A helical surface that mixes lysines and arginines with exposed hydrophobic side chains poses a double problem: a binder has to cover the nonpolar patches while leaving the neighboring charges either paired or in water. Such was the site on the CRISPR-associated endoribonuclease Cas2 1 of Francisella tularensis subsp. novicida, and the binder was an antibody Fv. All structures and effects on binding were computed, not measured.

Target sequence: MQLRKEYLIAYDIEDNKTRTIIYKQLLAYGLKAVQKSVFWGYVSIAELNAIKRLFDSSLTISDKVFITRVNMHEQKLDYSFGYDDKTFKDWDEYGHI

Starting design: VH: QVQLVQSGAEVKKPGASVKVSCKGSGYTYTFYLIHWVRQAPGQRLEWIGEIFSVPGVAKYNQKFKGRVTLTVDISASTAYMELSSLRSEDTAVYYCARLVPSDTDEIWGQGTLVTVSS VL: DVVMTQSPLSLPVTPGEPASISCRSSQSLLFDGRDNLLNWYLQKPGQSPQLLIYGASSRASGVPDRFSGSGSGTDFTLKISRVEAEDVGVYYCMQDLVVPYTFGQGTKVEIK

The predicted pose of the binder on its target:
């Protein structure tokens, strides 16, 4: 099994069709939609690089995306509202890689 | 010009399998989504499943679970749909359609007639 | 499964006149509070389907201005402002929100 690390991905994509396909694509990597256009979860370095290439080939100059390493699984959030206590902890139920 | 070319018509007996290919030509993308859709004579279009070229993950219409396998060979720009345990009601024209994230265009193959008869 | 219901199923039209096709879904197609995942296709005689409208109202590349889509939630409409001879064929609505994705019955448009 490949080592996976925890990421947060947020994007602002103008075209409706591109936005929908990207959403479905990120779900295919096992990421979880935690807000509109915000994904959280674990991916390997190979998967992360594929996601970066996906964005490079798919987005236009008017679009925005960032991907950042996070530790929301282990660290208490400084603030949250509207989230279940287990939102950023569900991955542990399926194991570590 | 970009095209999707599907493999030729097939005649199969009940219980057999069929594998339909869908080859992109002209210009190819690394990241795309392939839908597979069929149309039985006189019937509406029916979605079979979809597969992302990367990471090669498929989703299936549960109606076909256990009988359909979708795959992609990125280096050959070719998608495949394999349908096993064929029945007479599987007689239909089978289509592939390609979507890319950066393009509103949706390209369809010409269709492949699969006839299942004894 | 999400049931897609079109009306009418047969639509004879006079060239130059408007046409309207209704599509109703058994559940809301509104995705993420923003996008309605409803598509319209035309299948001309002897051809593969072609995308006309995506996201309920956005025209696909190369689709003439006479085609327009509208609606939200569960009720959607395709309009052709002035029907031309090349517009004959079967029109399908399709939802791509909930797996399995599903099509309407089709509306056969014919020139009188």
């Amino acid at each position: 099994m490949q080592l996976r690390k925890e990421y947060l991905i947020a994007y602002d994509i103008e075209d409706n069709k591109t936005r929908t396909i990207i959403y479905k694509q990120l779900l295919a990597y096992g990421l979880k939609a935690v807000q509109k256009s915000v994904f959280w979860g674990y991916v390997s370095i190979a998967e992360l690089n594929a996601i970066k290439r996906l964005f490079d080939s798919s987005l236009t100059i008017s679009d925005k995306v960032f991907i950042t390493r996070v530790n929301m699984h282990e660290q208490k959030l400084d603030y949250s509202f509207g989230y279940d206590d287990k939102t950023f902890k569900d991955w542990d139920e399926y194991g570590h890689i | 010009q970009v095209q999707l070319v599907q493999s030729g018509a097939e005649v199969k007996k009940p219980g057999a399998s069929v594998k339909v290919s869908c080859k992109g030509s002209g210009y190819t993308y690394t990241f795309y989504l392939i839908h597979w859709v069929r149309q039985a004579p006189g019937q509406r279009l029916e979605w079979i499943g979809e597969i992302f070229s990367v990471p090669g993950v498929a989703k299936y219409n549960q109606k076909f679970k256990g009988r359909v396998t979708l795959t992609v060979d990125i280096s050959a720009s070719t998608a495949y749909m394999e349908l096993s345990s064929l029945r007479s009601e599987d007689t239909a024209v089978y289509y592939c359609a390609r979507l890319v994230p950066s393009d509103t265009d949706e390209i369809w193959g010409q269709g492949t007639l699969v006839t299942v008869s004894s | 499964d999400v049931v897609m219901t079109q009306s009418p199923l047969s639509l004879p039209v006079t060239p130059g006149e408007p046409a309207s096709i209704s599509c109703r879904s058994s559940q809301s197609l509104l995705f993420d509070g923003r996008d309605n995942l409803l598509n319209w296709y035309l299948q001309k005689p002897g051809q593969s389907p072609q995308l006309l409208i995506y996201g309920a109202s956005s025209r696909a590349s190369g689709v003439p201005d006479r085609f327009s889509g509208s609606g939200s939630g569960t009720d959607f409409t395709l309009k052709i402002s002035r029907v031309e001879a090349e517009d004959v064929g079967v029109y399908y609505c399709m939802q791509d929100l909930v797996v399995p994705y599903t099509f309407g019955q089709g509306t056969k448009v014919e020139i009188k």

Binder residues carry HC or LC for the heavy or light chain, and all others belong to the target. Numbering is sequential along each chain and follows no antibody scheme. Each variant was made from the best design so far, and its edits were carried forward only where stated.

The first variant combined HC F52D, HC V57L and HC P101H. HC F52 had lain against K24, Q25 and A28, HC V57 had grazed A28, and HC P101 had touched I21 and L54, with a backbone hydrogen bond to T18. Honestly, the mutant looked like a large step backward in predicted binding. No reliable pose emerged, but putting polar groups at two packing positions was a plausible cause.

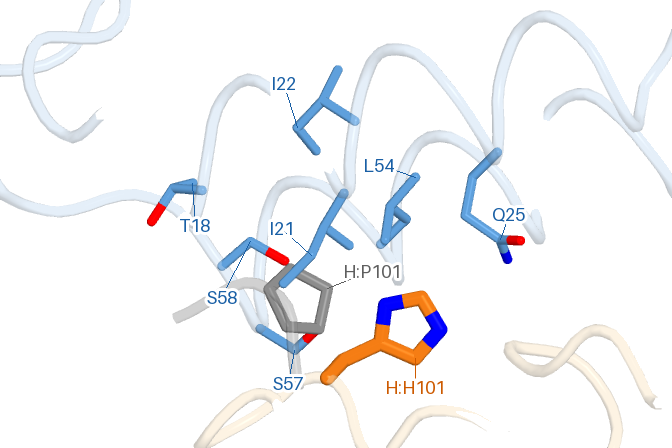
HC P101H near T18, I21 and L54, with the old side chain gray, the new one orange and target residues blue. Throughout, dashed lines are the polar contacts of just the one model drawn; the text goes by what most predictions agree on, which may be fewer bonds.

LC D32G and LC S58N changed an aspartate that rested on K36 and a serine at the fringe of N16. In the model, the pair rendered the binder less sticky toward the target. Its placement was uncertain, so a lost K36 contact or a loop loosened by glycine remained conjecture.

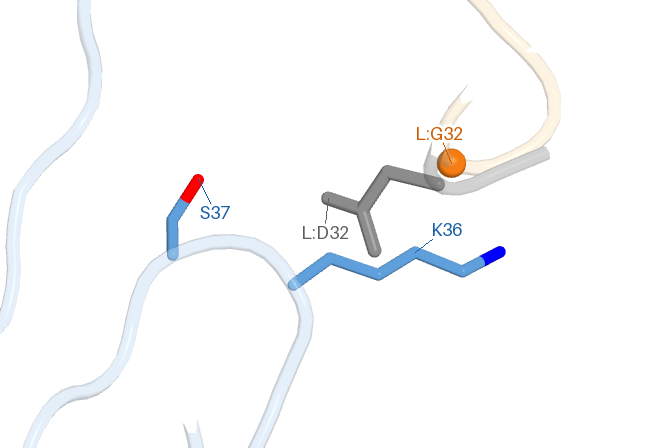
LC D32G beside target K36 and S37.

HC P101L, HC S102T and HC T104S all fell in CDR-H3. The proline had contacted T18, I21 and L54, the serine had touched target S58, and the threonine had made a backbone hydrogen bond to K17. Relative to the best design so far, the variant was predicted to bind slightly worse. There was no dependable structure to explain this, though keeping each position's polarity may have limited the cost.

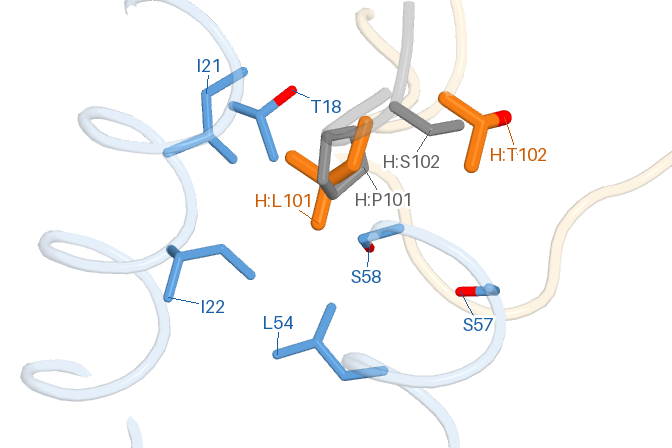
HC P101L and HC S102T near target I21, L54 and S58.

HC F31H replaced a ring that sat against A50, R53 and L54, while HC V100A shortened a side chain that hardly reached I21. With both included, the binder was expected to outbind the best design so far, and they were carried forward. The histidine packed against Q25, A50 and L54 and hydrogen-bonded to target Y29, while the alanine stayed marginal. A ring able to pack and also engage a tyrosine hydroxyl probably suited this partly polar patch, although neither edit was tested alone.

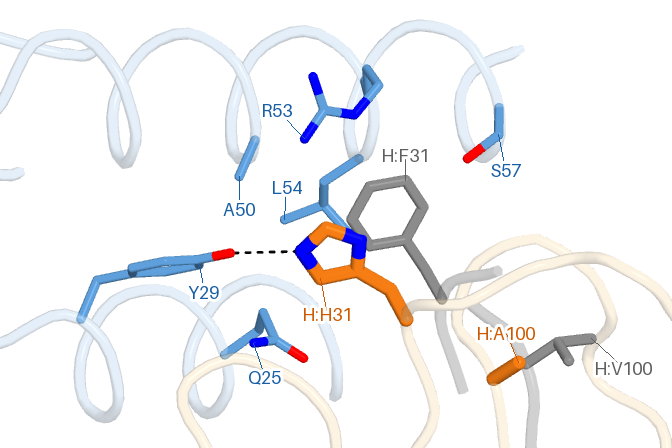
HC F31H and HC V100A, with target Q25, Y29, A50 and L54.

Next came HC Y29D, HC H31F and HC L99V. HC Y29 had leaned on S57, HC H31 had engaged target Q25, Y29, A50 and L54, and HC L99 had touched I21. The prediction looked like a wash. The aspartate made no lasting contact, the phenylalanine returned to A50, R53 and L54 without the hydrogen bond, and the valine still reached I21. The contacts did not explain why those losses cost so little.

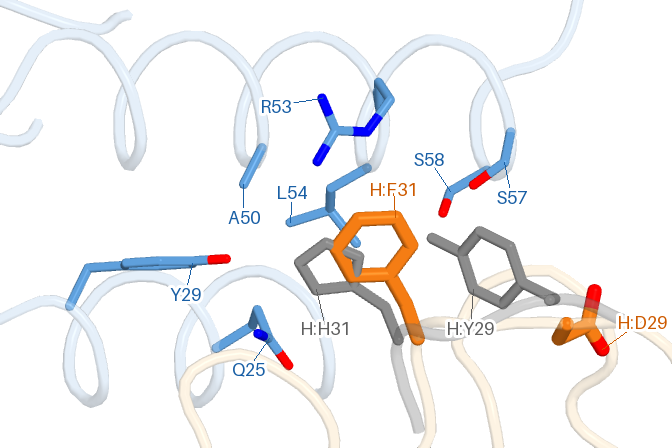
HC H31F and HC Y29D near target Y29, R53, L54 and S57.

HC P55G and HC P101R removed two prolines. The first had covered A28 and target Y29, and the second had met target I21, I22 and S58, with a backbone hydrogen bond to T18. As modelled, the edits made the binder far less sticky, and it found no convincing pose. Glycine may have slackened CDR-H2, and a long cation was probably a poor match for two isoleucines.

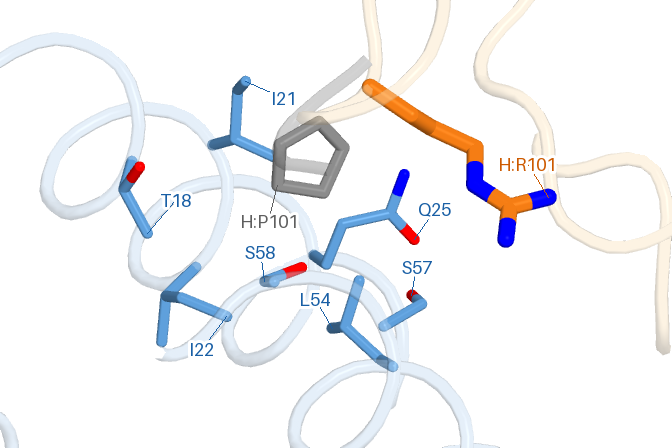
HC P101R among target T18, I21, I22 and S58.

HC S53N, HC V57T and HC L99V altered, respectively, a residue without a stable contact, one against A28 and one against I21. Relative to the best design so far, this set was predicted to bind better, and all three edits were kept. HC T57 retained the packing on A28 and added a hydrogen bond to its backbone, HC V99 still met I21, and HC N53 stayed unengaged. Threonine offers a hydroxyl on a valine-like frame, which made it the likeliest contributor, though it was not isolated.

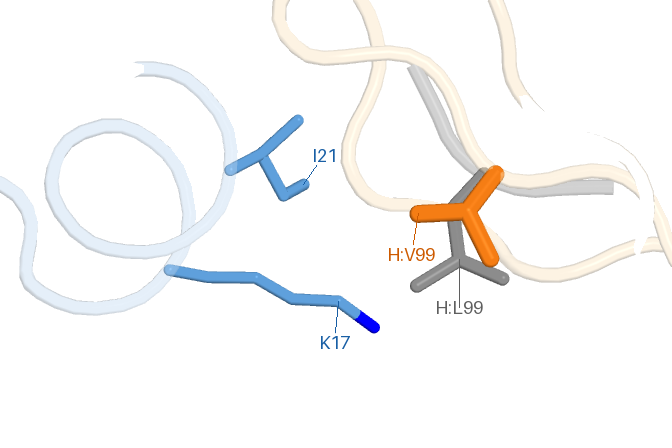
HC L99V beside target K17 and I21.

HC H31F, HC P55D and HC P101F were tried together. The histidine had bonded to target Y29 amid Q25, A50 and L54, HC P55 had covered target A28 and Y29, and HC P101 had nestled against I21, I22 and L54. With these edits, the binder was expected to underperform the best design so far by a wide margin. The pose was unreliable. A charge against A28 or a bulky ring at HC 101 could each have spoiled the fit.

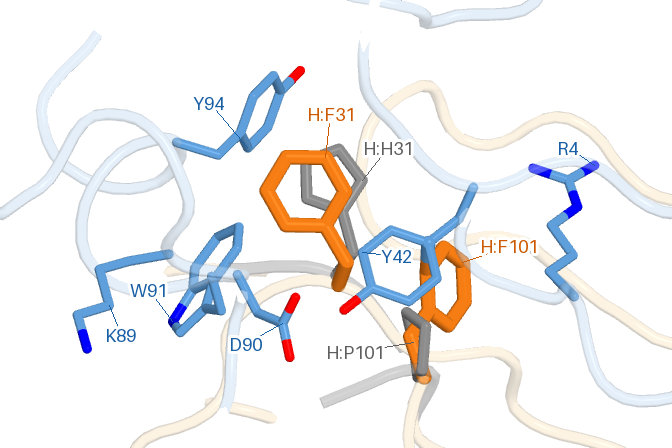
HC H31F and HC P101F, with the old binder laid onto the new pose and target R4, Y42, W91 and Y94 drawn.

HC S102T and HC T104D changed a serine touching S57 and a threonine that held K17 through packing and a backbone hydrogen bond. The computed result looked like a step backward. HC T102 reached target S57 and S58 and HC D104 kept the backbone bond, but HC P101 left L54 and the salt bridge from HC E106 to K17 disappeared. Another carboxylate in an already acidic loop may have shifted it unfavorably.

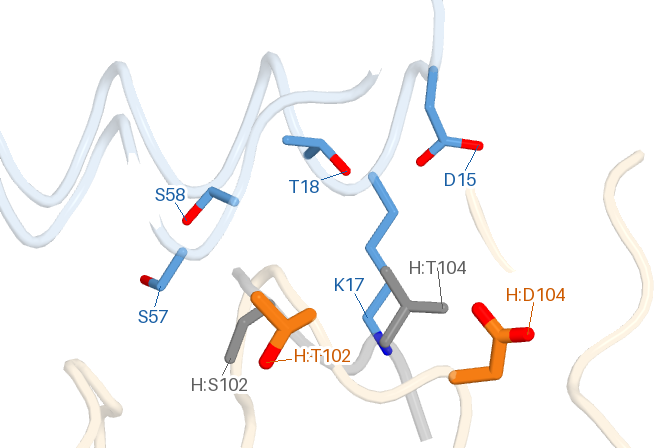
HC T104D and HC S102T near target D15, K17, S57 and S58.

HC V99E and LC D35E placed glutamates where a valine had touched I21 and an aspartate had paired with R19. In the model, they left the binder less sticky toward the target. HC E99 scarcely reached I21, and LC E35 exchanged the salt bridge for packing on N16 and a hydrogen bond to T20. Charge beside an isoleucine and the loss of a partner for R19 were both plausible costs.

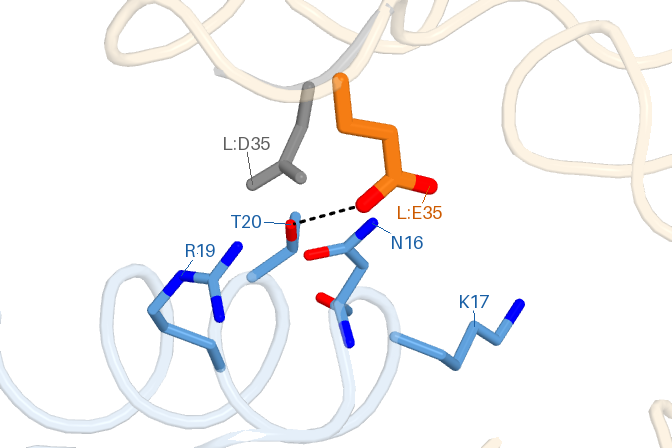
LC D35E with target N16, R19 and T20.

HC P55Y and LC L37N replaced the proline over target A28 and Y29 and a leucine resting on T20. Against the best design so far, predicted binding was far worse. No trustworthy pose was available, but tyrosine may have been too large for the proline's place, and asparagine too polar for the leucine's.

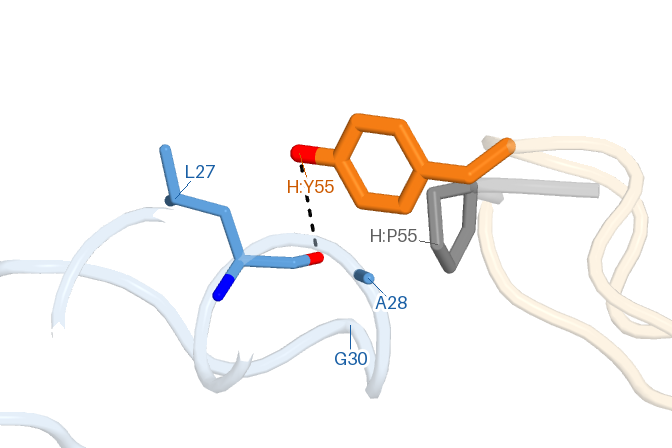
HC P55Y, with the old binder laid onto the new pose and target L27, A28 and G30 drawn.

HC T30Y and HC T104G changed two threonines, one skimming R53, L54 and S57, the other packed and backbone-bonded to K17. With this pair, the binder was expected to track the best design so far closely. The tyrosine settled against A50 and R53 and the glycine preserved the backbone bond, while HC E106 lost its salt bridge to K17. Gains and losses may have cancelled, or these contacts may have mattered little.

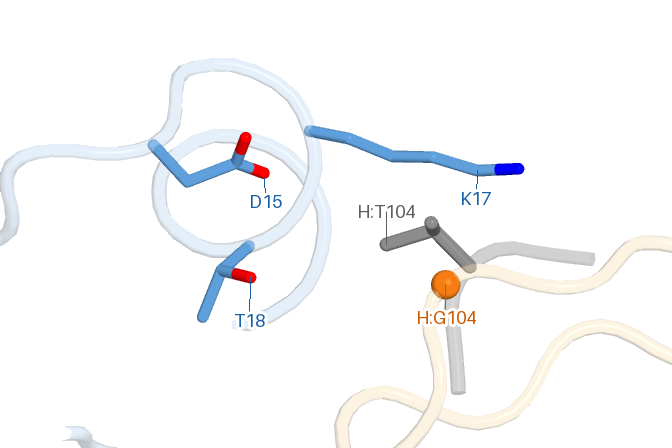
HC T104G beside target D15, K17 and T18.

HC P101I and LC D35H replaced the proline against I21, I22 and L54 and the aspartate paired with R19. The mutant looked like a slight improvement in the prediction and became the best design so far. HC I101 spread across target T18, I21, I22 and S58. LC H35 touched N16 and hydrogen-bonded to R19 and T20, while LC D32 took over the salt bridge to R19. A branched aliphatic side chain plausibly suited the isoleucine patch, though the two edits could not be separated.

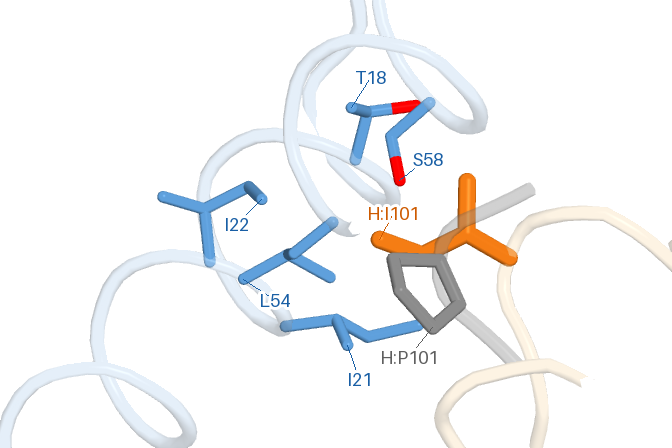
HC P101I among target T18, I21, I22 and S58.

HC H31F was then paired with HC D103S. The histidine had contacted Q25, A50 and L54 and bonded to target Y29, whereas the aspartate had only brushed K17. As computed, the edits rendered the binder less sticky. The phenylalanine touched only R53 and L54, and the serine remained peripheral. Losing the hold on target Q25 and Y29 may have contributed, although the same swap had been tolerated in other company.

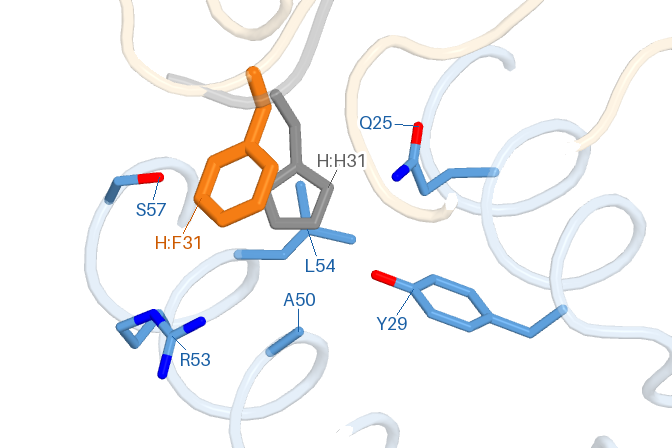
HC H31F near target Q25, Y29, R53 and L54.

LC F31L, LC H35D and LC V99Y followed. The phenylalanine had lain on T20 and Y23, the histidine had engaged N16, R19 and T20, and the valine had lacked a consistent contact. Relative to the best design so far, the variant was predicted to bind better, and its edits were carried forward. LC L31 kept Y23, LC D35 reclaimed the R19 salt bridge from LC D32, LC Y99 stayed clear of the target, and LC S58 gained a hydrogen bond to N16. The light chain may have seated better overall, but no single edit could be credited.

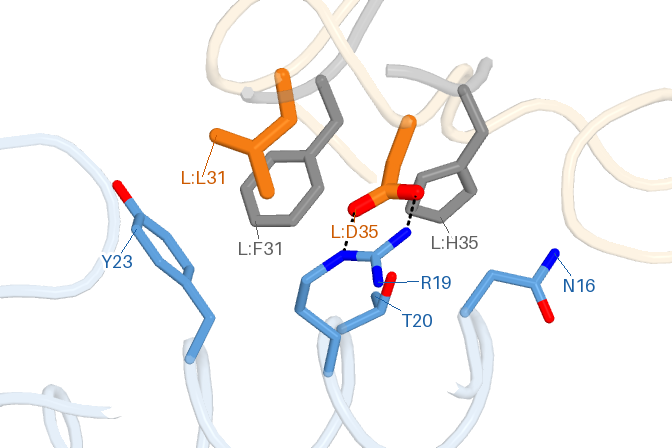
LC H35D and LC F31L with target N16, R19, T20 and Y23.

HC H31D, HC F52D and LC S58T changed the histidine at target Q25, Y29 and L54, the ring across K24, Q25 and A28, and the serine bonded to N16. With them included, the binder was expected to fall far short of the best design so far. It could not be placed with confidence. Even with K24 nearby, small carboxylates probably could not replace the packing of two rings.

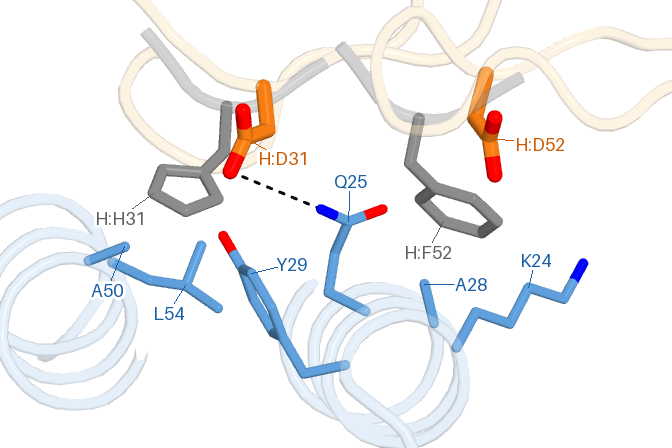
HC H31D and HC F52D near target K24, Q25, A28 and Y29.

HC I101L, HC D105F and LC S58K replaced the isoleucine on target T18, I21, I22 and S58, an aspartate grazing K17, and the serine bonded to N16. Honestly, the modelled mutant looked like a large step backward. The leucine held only I21, the phenylalanine found no steady partner, and the lysine hardly reached N16. Poorer packing may have contributed, but leucine at HC 101 had earlier accompanied only a slight loss, so the other edits were also suspect.

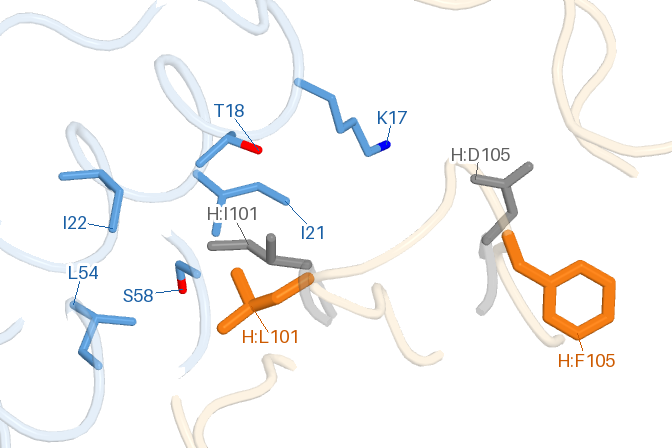
HC I101L and HC D105F near target K17, T18, I21 and I22.

HC V54H and LC L31M changed a valine that touched target Y29 and made a backbone hydrogen bond to Q25, and a leucine on Y23. In the model, they made the binder far less sticky. The histidine packed and hydrogen-bonded to target Y29 but gave up the Q25 bond, and the methionine reached T20 and Y23. HC T57 no longer packed against A28, nor HC I101 against I22. The larger side chains may have displaced the loops, at a cost that new contacts did not repay.

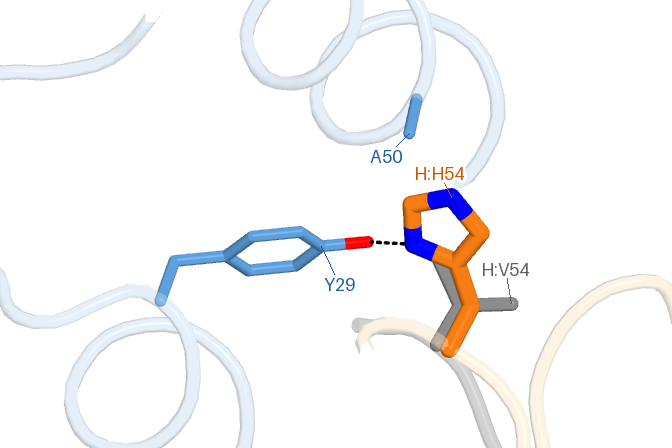
HC V54H beside target Y29 and A50.

The best design overall carried HC F31H, HC S53N, HC V57T, HC L99V, HC V100A, HC P101I, LC F31L and LC V99Y, with LC D35 restored. It was predicted to bind far better than the start, and its interface was modelled with moderate confidence.

Final design: VH: QVQLVQSGAEVKKPGASVKVSCKGSGYTYTHYLIHWVRQAPGQRLEWIGEIFNVPGTAKYNQKFKGRVTLTVDISASTAYMELSSLRSEDTAVYYCARVAISDTDEIWGQGTLVTVSS VL: DVVMTQSPLSLPVTPGEPASISCRSSQSLLLDGRDNLLNWYLQKPGQSPQLLIYGASSRASGVPDRFSGSGSGTDFTLKISRVEAEDVGVYYCMQDLVYPYTFGQGTKVEIK

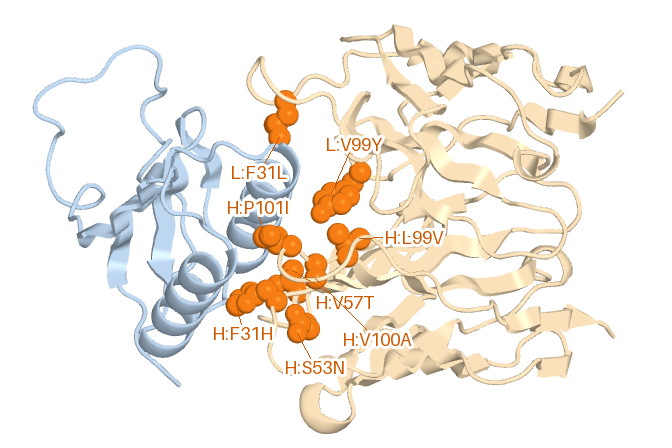
The whole final complex, with the target pale blue, the binder pale orange and side chains that differ from the start as orange spheres.

On the heavy chain, the predictions favored close packing edged with hydrogen bonds. That meant a compact nonpolar residue, isoleucine or proline, at HC 101 against I21 and I22, and an aromatic ring at HC 52 across K24, Q25 and A28. Around target A28 and Y29 they favored small side chains, HC V54 and HC P55, together with residues that both packed and hydrogen-bonded, HC H31 and HC T57. On the light chain, the favored design paired LC D35 with R19 and the untested LC D96 with K24, set leucines at LC 31 and LC 37 against Y23 and T20, and kept LC D32 by K36 and LC S58 by N16.

The predictions disfavored variants with acids at the packing positions HC 31, HC 52, HC 55 and HC 99, larger rings at HC 54 or HC 55, or an aromatic or charged residue at HC 101. Because the edits always came in groups, these preferences were inferences. Despite the site's lysines and arginines, adding negative charge was no general route to better predicted binding: carboxylates were favored where they met a basic partner directly.